Notebook: a three-helix minibinder on the DUF4145 domain-containing protein from Amycolatopsis

The binder covers a helical face of the target, together with the target's N-terminal tail, a proline-bearing loop and a histidine pair in another loop. Every structure and every binding effect here is computed with a model, not measured, so whether any of these designs really binds is unknown.

Target sequence: MNLPPSDGLLDHAKDVLNGSIPVPGGHSARLAAVLARQALEDIVRDLCGARGNRLEHPVKMKSRLIVLSTFYDGWTASTACVAWNGLSNACHHHAFQLTPTVGEVLHLINLVVELNTASKTRPN
Starting binder sequence: MSAEYIRAKLRKVLKKKAKKLNSKYKKAIKIIAALIENSDDEEQAEQLLALLEEIIEDSKKEKKK

Predicted starting complex, target first:
């Protein structure tokens, strides 16, 4: 099964949060965060590749964010960093810690959507 | 080490447990399976498999009522 592109991943994340894709046991926020995080990784990878900087081996997202800050404006790099940090925290399962709220995850999804929209209006 | 061990484990879990899944949650399970199949990160794949197993377990609780 192939993953949908970033737009489709973000649509699935929203559908998980609004109940259109049912998820048992209160796992909706965590699954939505996972989907948005994958979309963000794909967006950042594509943005780095568009500048001719293709990283050849497994590279941590933090390294990609540094590369992104080199080639793109401060808003793009900052938004990606905020979204990555927030989504990474939301994806972790902490049995005895607070889970992310739906509102928190929705805010992070909207940041990724804004980043995705901006990436499509930029010159190649 | 790669995510291939985790993907093989995923296939065993789906083969063993898929017939007893609550159909209500079938789409969510397919989405998580696709994320695991396409992951290059072993740690992420392990986290996703753990989430999948939790979702399958909780779906059984709802089915039993």
């Amino acid at each position: 099964m192939n993953l949908p592109p970033s737009d489709g991943l973000l649509d699935h994340a929203k559908d998980v949060l609004n109940g259109s894709i049912p998820v048992p046991g209160g796992h909706s926020a965590r699954l939505a965060a996972v989907l948005a995080r994958q979309a963000l990784e794909d967006i950042v990878r594509d943005l780095c590749g568009a500048r001719g900087n293709r990283l050849e081996h497994p590279v941590k997202m933090k390294s990609r964010l540094i590369v992104l800050s080199t080639f793109y404006d401060g808003w793009t790099a900052s938004t990606a960093c905020v979204a990555w940090n927030g989504l990474s925290n939301a994806c972790h399962h902490h049995a005895f810690q607070l889970t992310p709220t739906v509102g928190e995850v929705l805010h992070l999804i909207n940041l990724v959507v804004e980043l995705n929209t901006a990436s499509k209006t930029r010159p190649n | 080490m790669s995510a291939e061990y985790i993907r093989a484990k995923l296939r065993k879990v789906l083969k063993k447990k898929a017939k007893k899944l609550n159909s209500k949650y079938k789409k969510a399970i397919k989405i998580i399976a696709a994320l695991i199949e396409n992951s290059d990160d072993e740690e992420q794949a392990e986290q996703l498999l753990a989430l999948l197993e939790e979702i399958i377990e909780d779906s059984k609780k709802e089915k039993k009522k």

The middle of the covered surface is greasy: target L31, V34 and L35 lie on a helix, with I21 and H12 nearby. The rim is more polar, with target H27, R30, R37 and Q38 on helices and H92 and H93 in a loop. Target P22, V23 and P24 form a loop at one edge, and target M1 and L3 belong to the tail. In the starting binder, helix 2 supplies Y25, I31, I32, A34, L35 and N38, while helix 3 supplies L48, L51, E54, I55 and D58. This starting design is the first incumbent.

The first mutant is Y25H+A34P, both on helix 2. Y25 packs against target P22, V23 and P24, and A34 rests on target M1. The binder bearing Y25H+A34P is predicted to stick to the target better than the incumbent, so both changes are kept. H25 holds the same three loop residues and P34 still meets M1. Histidine is smaller than tyrosine but still aromatic, which probably lets it keep the loop contacts; the gain can't be divided between the two changes.

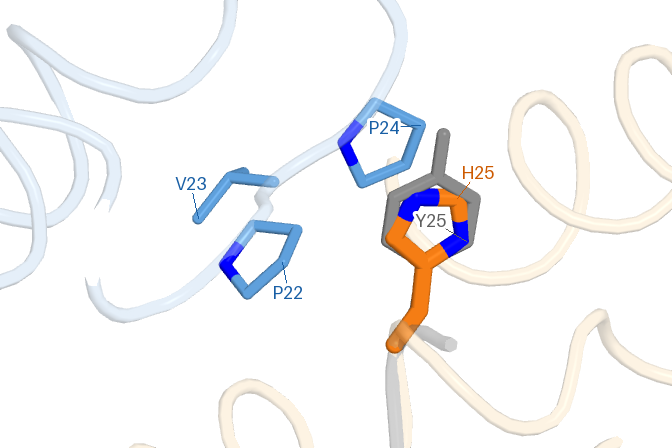
Y25H, with the old side chain gray, the new one orange and target residues P22, V23 and P24 blue. In every panel, a dashed line is a polar contact in that particular model; the discussion ignores those that don't recur across predictions.

Next comes I31M+D40R+L51M. I31 packs on target H12, I21 and L35; D40, in the loop between helices 2 and 3, only grazes target R45 and P58; L51 on helix 3 packs on target H27 and R30. With these changes in place, the binder is predicted to underperform the incumbent, which stays. M31 trades target L35 for V16, M51 reaches V23, H27 and L31, and R40 sits near target R64. The pose shifts, and H25 loses P22 and V23. Two positive charges close together probably repel, though the three changes aren't separated.

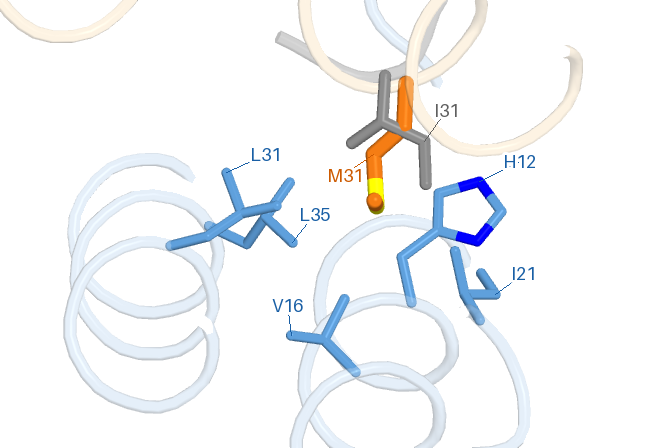
I31M, drawn with target residues H12, V16, I21, L31 and L35.

The mutant K24F+L35A alters two helix 2 positions. K24 has only a light touch on target P22, while L35 packs on target L3, V34, L35 and Q38. The pair is likely, relative to the incumbent, strongly detrimental to binding the target, and neither change is kept. F24 now packs on P22, but A35 is left with a faint contact to Q38. H25 also loses V23, and P34 loses M1. Alanine is probably too small to fill the space leucine occupied.

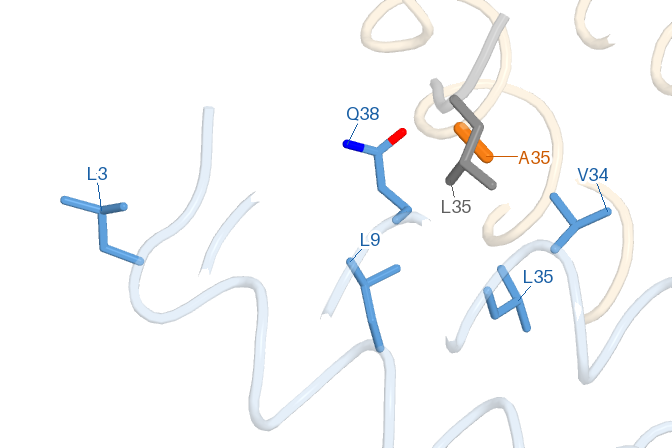
L35A, drawn with target residues L3, L9, V34, L35 and Q38.

A28V+L35F tests the same greasy position again. A28, on helix 2, lightly touches target I21, P22, V23 and L31; L35 has the four contacts just described. Model output for A28V+L35F: severely impaired binding to the target. The incumbent stands. V28 packs on I21 and V23, but F35 turns to target L9 and L35, giving up L3, V34 and Q38. Side-chain hydrogen bonds from E37 and N38 to the backbone of target M1 disappear as well. The bulk of phenylalanine is a plausible cause, with A28V a possible contributor.

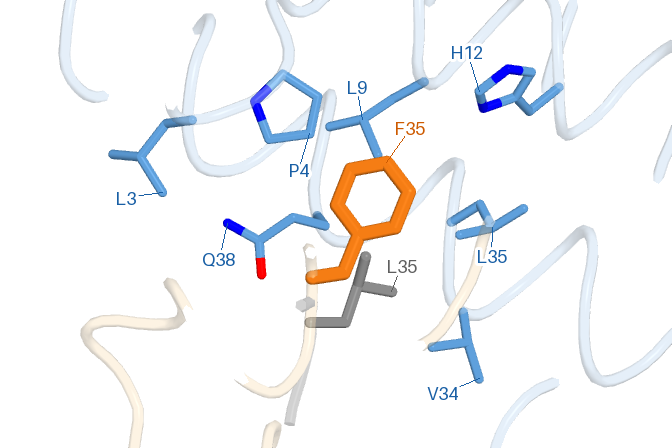
L35F, drawn with target residues L3, P4, L9, H12, V34, L35 and Q38.

In K26V+E54S, K26 on helix 2 has no lasting contact with the target, while E54 on helix 3 packs on target H27 and forms a salt bridge with target R30. Per the model, the pair probably does not alter affinity for the target, and the incumbent is retained. V26 still has no steady partner, and S54 merely grazes H27. The salt bridge is gone, as is E37's hydrogen bond to M1. One reading is that the salt bridge adds little here, although an offsetting effect from K26V can't be excluded.

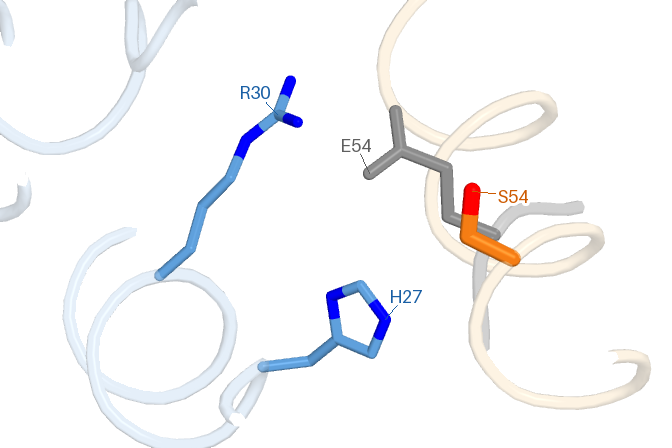
E54S, drawn with target residues H27 and R30.

I31M returns, now with E62P. I31 packs on target H12, I21 and L35, and E62, late in helix 3, packs on target P24. The binder bearing I31M+E62P is predicted to stick to the target worse than the incumbent, so neither change carries forward. M31 keeps all three of its neighbors, whereas P62 has no steady contact and E37 loses its bond to M1. Proline tends to disturb a helix, which may matter at position 62, but the contacts don't settle which change costs more.

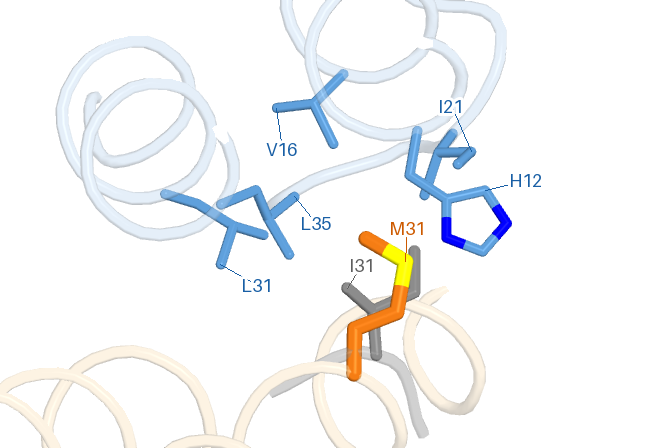
I31M, drawn with target residues H12, V16, I21, L31 and L35.

The mutant Y5E+I32L+E54S spans all three helices. Y5 on helix 1 has no steady target contact, I32 on helix 2 packs on target L31, and E54 has its H27 packing and R30 salt bridge. With the three changes in place, the binder is predicted to outperform the incumbent, and it takes over that role. L32 still packs on L31, E5 touches nothing lasting, and S54 only brushes H27. E37's hydrogen bond to M1 is lost too. The contacts offer no clear source for the gain.

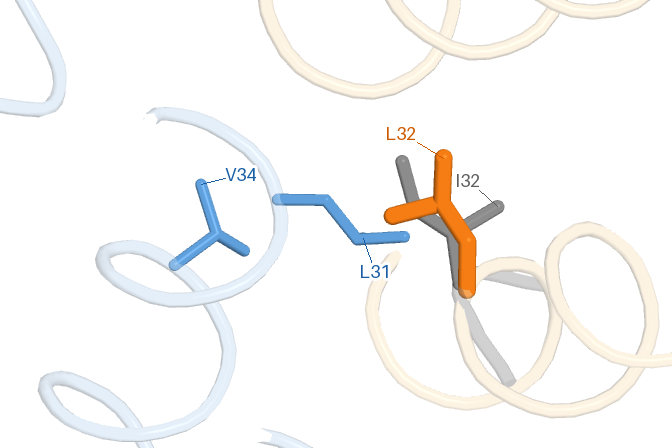
I32L, drawn with target residues L31 and V34.

L35V+Q44M comes next. L35 packs on target L3, V34, L35 and Q38, and Q44 on helix 3 packs on target R37. The pair is likely, relative to the incumbent, beneficial for binding the target, and both changes are carried forward. V35 touches its four old neighbors only lightly, while M44 packs on R37, C91 and H92. Q47 now packs on H92 and its side chain bonds to the backbone of H93; E37 regains its bond to M1. Methionine's longer, greasier side chain probably helps at position 44, though the credit is shared.

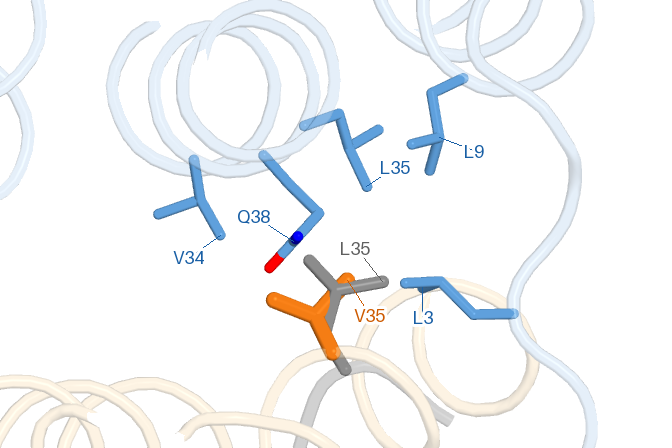
L35V, drawn with target residues L3, L9, V34, L35 and Q38.

L14M+K24A+I55M follows. L14 on helix 1 packs on target M1, K24 grazes target P22, and I55 on helix 3 packs on target V23, P24 and H27. Model output for the triple change: impaired binding to the target. The incumbent stays. M14 loses its steady hold on M1, A24 still grazes P22, and M55 keeps P24 and H27 but not V23. Lost greasy contact at positions 14 and 55 is a likely cause, with no way to apportion it.

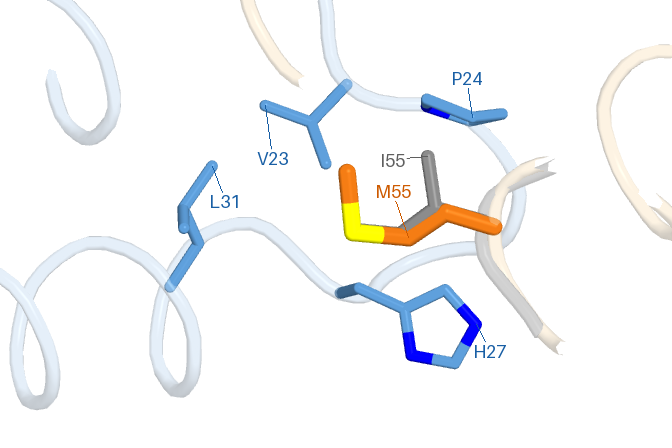
I55M, drawn with target residues V23, P24, H27 and L31.

In L32F+L51F, two leucines become phenylalanines. L32 packs on target L31, and L51 packs on target H27 and R30. Per the model, the pair probably lowers affinity for the target by a wide margin, and it is set aside. F32 packs on L31 and L35, and F51 moves to V23, P24 and L31. D41 gains contact with target R37 and a hydrogen bond to H92, yet H25 loses the whole P22, V23 and P24 patch. The two larger rings probably crowd the interface.

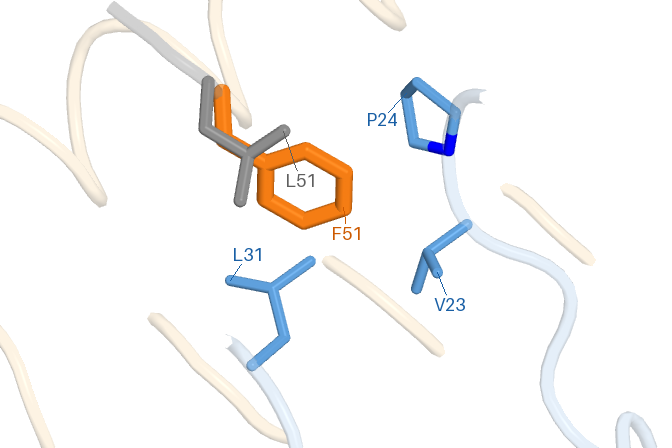
L51F, with the old binder laid onto the new pose, near target residues V23, P24 and L31.

D40Y+S54D changes a loop residue and a helix 3 residue. D40 lies close to target E41, which carries the same negative charge, and S54 barely meets target H27. The binder bearing D40Y+S54D is predicted to stick to the target about as well as the incumbent, which is kept. Y40 packs on target H57, and D54 still barely meets H27. Tyrosine removes the like-charge pairing, but any benefit is too small to show or is offset.

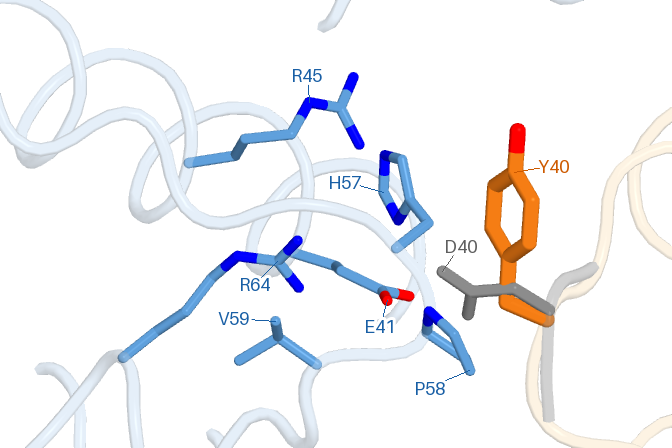
D40Y, drawn with target residues E41, R45, H57, P58, V59 and R64.

The mutant A3L+E37S pairs helix 1 with helix 2. A3 has no steady target contact; E37 packs on target M1 and its side chain hydrogen-bonds to that residue's backbone. With both changes in place, the binder is predicted to outperform the incumbent, and it becomes the new one. L3 of the binder still lacks a steady target contact, and S37 packs on M1 without the hydrogen bond. V35 now packs on target V34. Serine removes a charge beside a greasy residue, a possible but unproven reason.

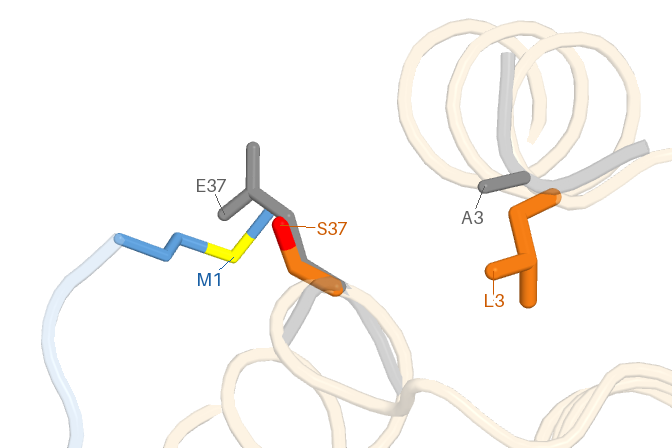
E37S and A3L, drawn with target residue M1.

H25N+V35L puts leucine back at position 35. H25 packs on target P22, V23 and P24, and V35 packs on target L3 and V34. The pair is likely, relative to the incumbent, strongly detrimental to binding the target, so it is dropped. N25 barely reaches P24, while L35 of the binder packs on target L3, L35 and Q38. L10 and L14 both lose M1. Asparagine has no aromatic ring to cover the proline loop, which probably hurts, but V35L may share the blame.

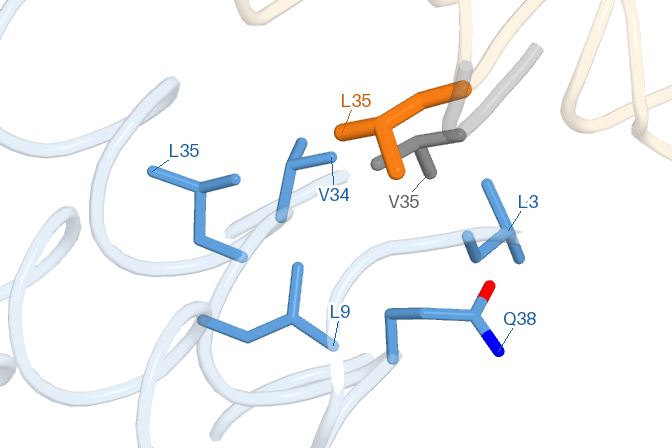
V35L, drawn with target residues L3, L9, V34, L35 and Q38.

L14V+H25F+L51F combines three greasy substitutions. L14 packs on target M1, H25 on target P22, V23 and P24, and L51 on target H27 and R30. Model output for this mutant: impaired binding to the target. The incumbent remains. F25 keeps its three partners and F51 gains L31 and V34, but V14 hardly meets M1, and M44 loses C91 and H92. The shorter valine probably weakens the hold on the tail; the other two changes may also contribute.

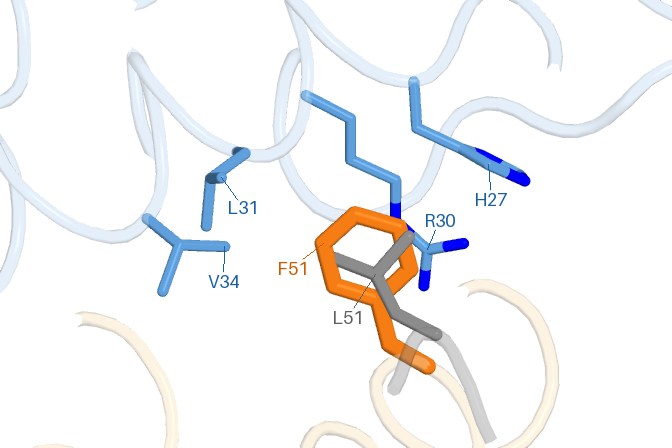
L51F, drawn with target residues H27, R30, L31 and V34.

For L32H+A33T+Q47R, L32 packs on target L31, A33 on target M1, and Q47 on target H92, with a hydrogen bond to target R30. Per the model, the three changes probably lower affinity for the target sharply, and none is kept. The predicted pose is too uncertain for new contacts to be read. Arginine brings positive charge to a site beside R30, a likely problem, but the effects of the three aren't isolated.

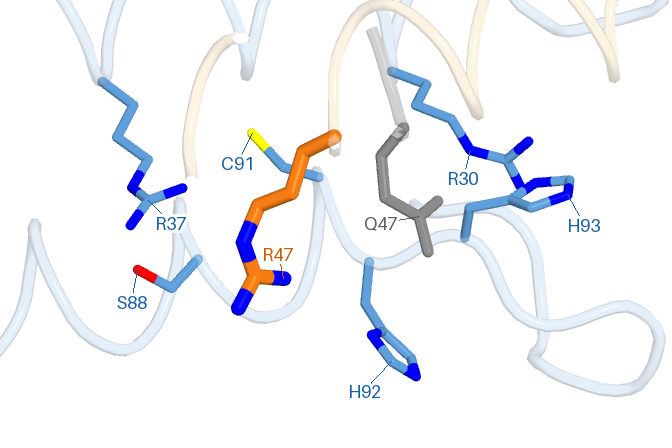
Q47R, drawn with target residues R30, R37, S88, C91, H92 and H93.

V35I+Q47D revisits two positions. V35 packs on target L3 and V34; Q47 bonds to target R30 and packs on target H92. The binder bearing V35I+Q47D is predicted to stick to the target worse than the incumbent, which holds its place. I35 adds target L35 and Q38 to its contacts, but D47 only grazes R30, and L10 and L14 lose M1. Aspartate's shorter side chain probably reaches less well, even with a charge opposite to arginine's.

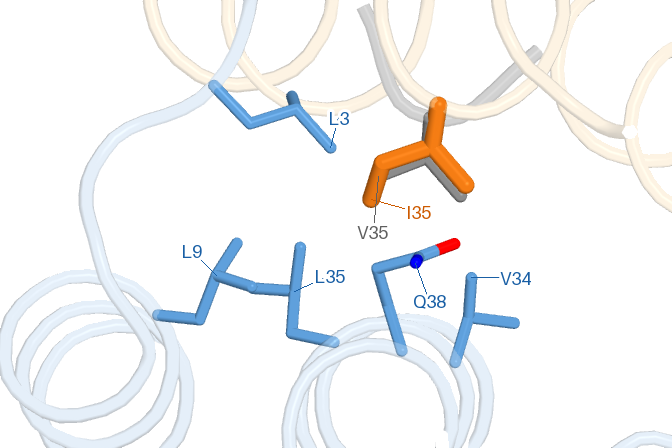
V35I, drawn with target residues L3, L9, V34, L35 and Q38.

A28L+L32F enlarges two helix 2 side chains. A28 lightly touches target I21, P22, V23 and L31, and L32 packs on target L31. With both changes in place, the binder is predicted to underperform the incumbent by a wide margin, and they are discarded. L28 packs on V23, and F32 on L31, V34 and L35. D41 gains a salt bridge with target R37 and a hydrogen bond to H92, but H25 loses P22, V23 and P24. Added bulk probably forces the helix to sit differently.

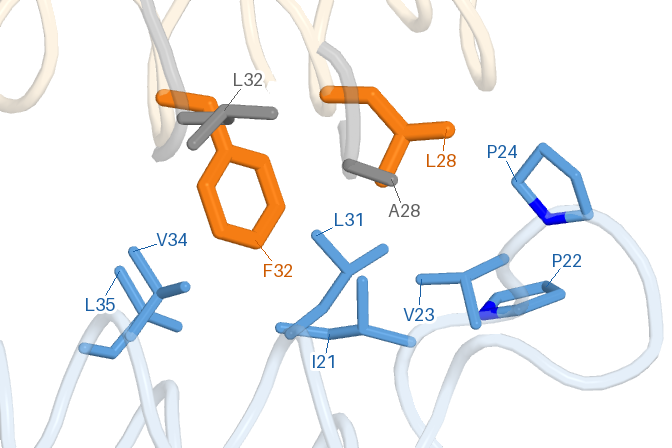
L32F and A28L, drawn with target residues I21, P22, V23, P24, L31, V34 and L35.

In L32M+L51Q, L32 packs on target L31 and L51 packs on target H27 and R30. The pair is likely, relative to the incumbent, strongly detrimental to binding the target, and the incumbent is unchanged. M32 keeps L31, while Q51 swaps its packing for a hydrogen bond to R30. D41 again pairs with R37 and H92, but H25 loses P22 and V23, and V35 loses V34. A polar side chain in place of greasy leucine is a likely cost at position 51.

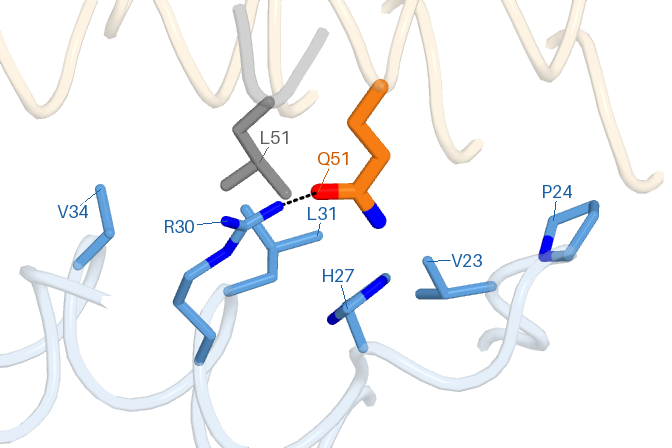
L51Q, drawn with target residues V23, P24, H27, R30, L31 and V34.

The best design overall is therefore the A3L+E37S mutant, which also carries Y5E, Y25H, I32L, A34P, L35V, Q44M and E54S. It is predicted to bind far better than the starting design, and the model is confident of its interface.

Final binder sequence: MSLEEIRAKLRKVLKKKAKKLNSKHKKAIKILAPVISNSDDEEMAEQLLALLESIIEDSKKEKKK

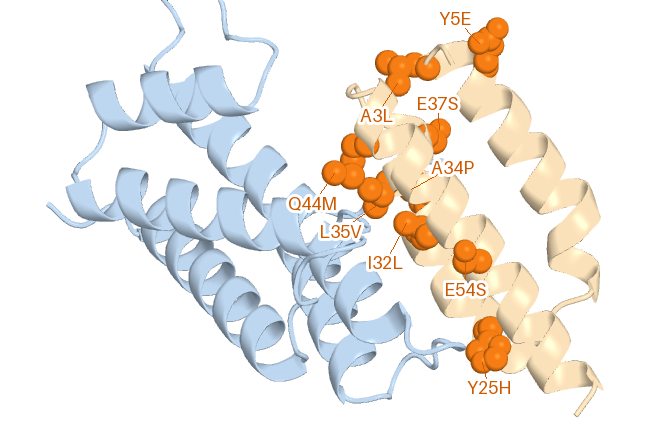
The whole final complex, target pale blue and binder pale orange, with side chains that differ from the start as orange spheres.

What this target wants, as far as the predictions favor anything, is a compact greasy core on helices 2 and 3. Binder I31, L32, V35, L48 and L51 cover target H12, I21, H27, R30, L31, V34 and L35. Leucine is favored at 32 and 51: the larger, polar or more flexible replacements all sit in losing mutants, always with other changes. Valine is favored at 35, where alanine, phenylalanine, isoleucine and a return to leucine all arrive in losing pairs. More contacts at that position don't guarantee a better prediction.

At the proline loop, position 25 suits an aromatic side chain, with histidine favored, and I55 supports it. Contact with the loop is often lost in the poorest mutants. At the tail, L10, L14, A33, P34 and S37 gather around M1, and N38 bonds to its backbone; small or greasy side chains serve here. At the polar rim, M44 covers R37, C91 and H92, Q47 serves R30 and H92, and D58 bonds to H27. Position 54 is forgiving, since its salt bridge can go without a predicted loss.

The things to avoid, with doubt because changes came together, are added bulk at 28 and 32, positive charge at 40 or 47 near the target's arginines, and proline at 62. New polar bonds, such as those of D41, don't make up for a displaced greasy core or a lost grip on the proline loop.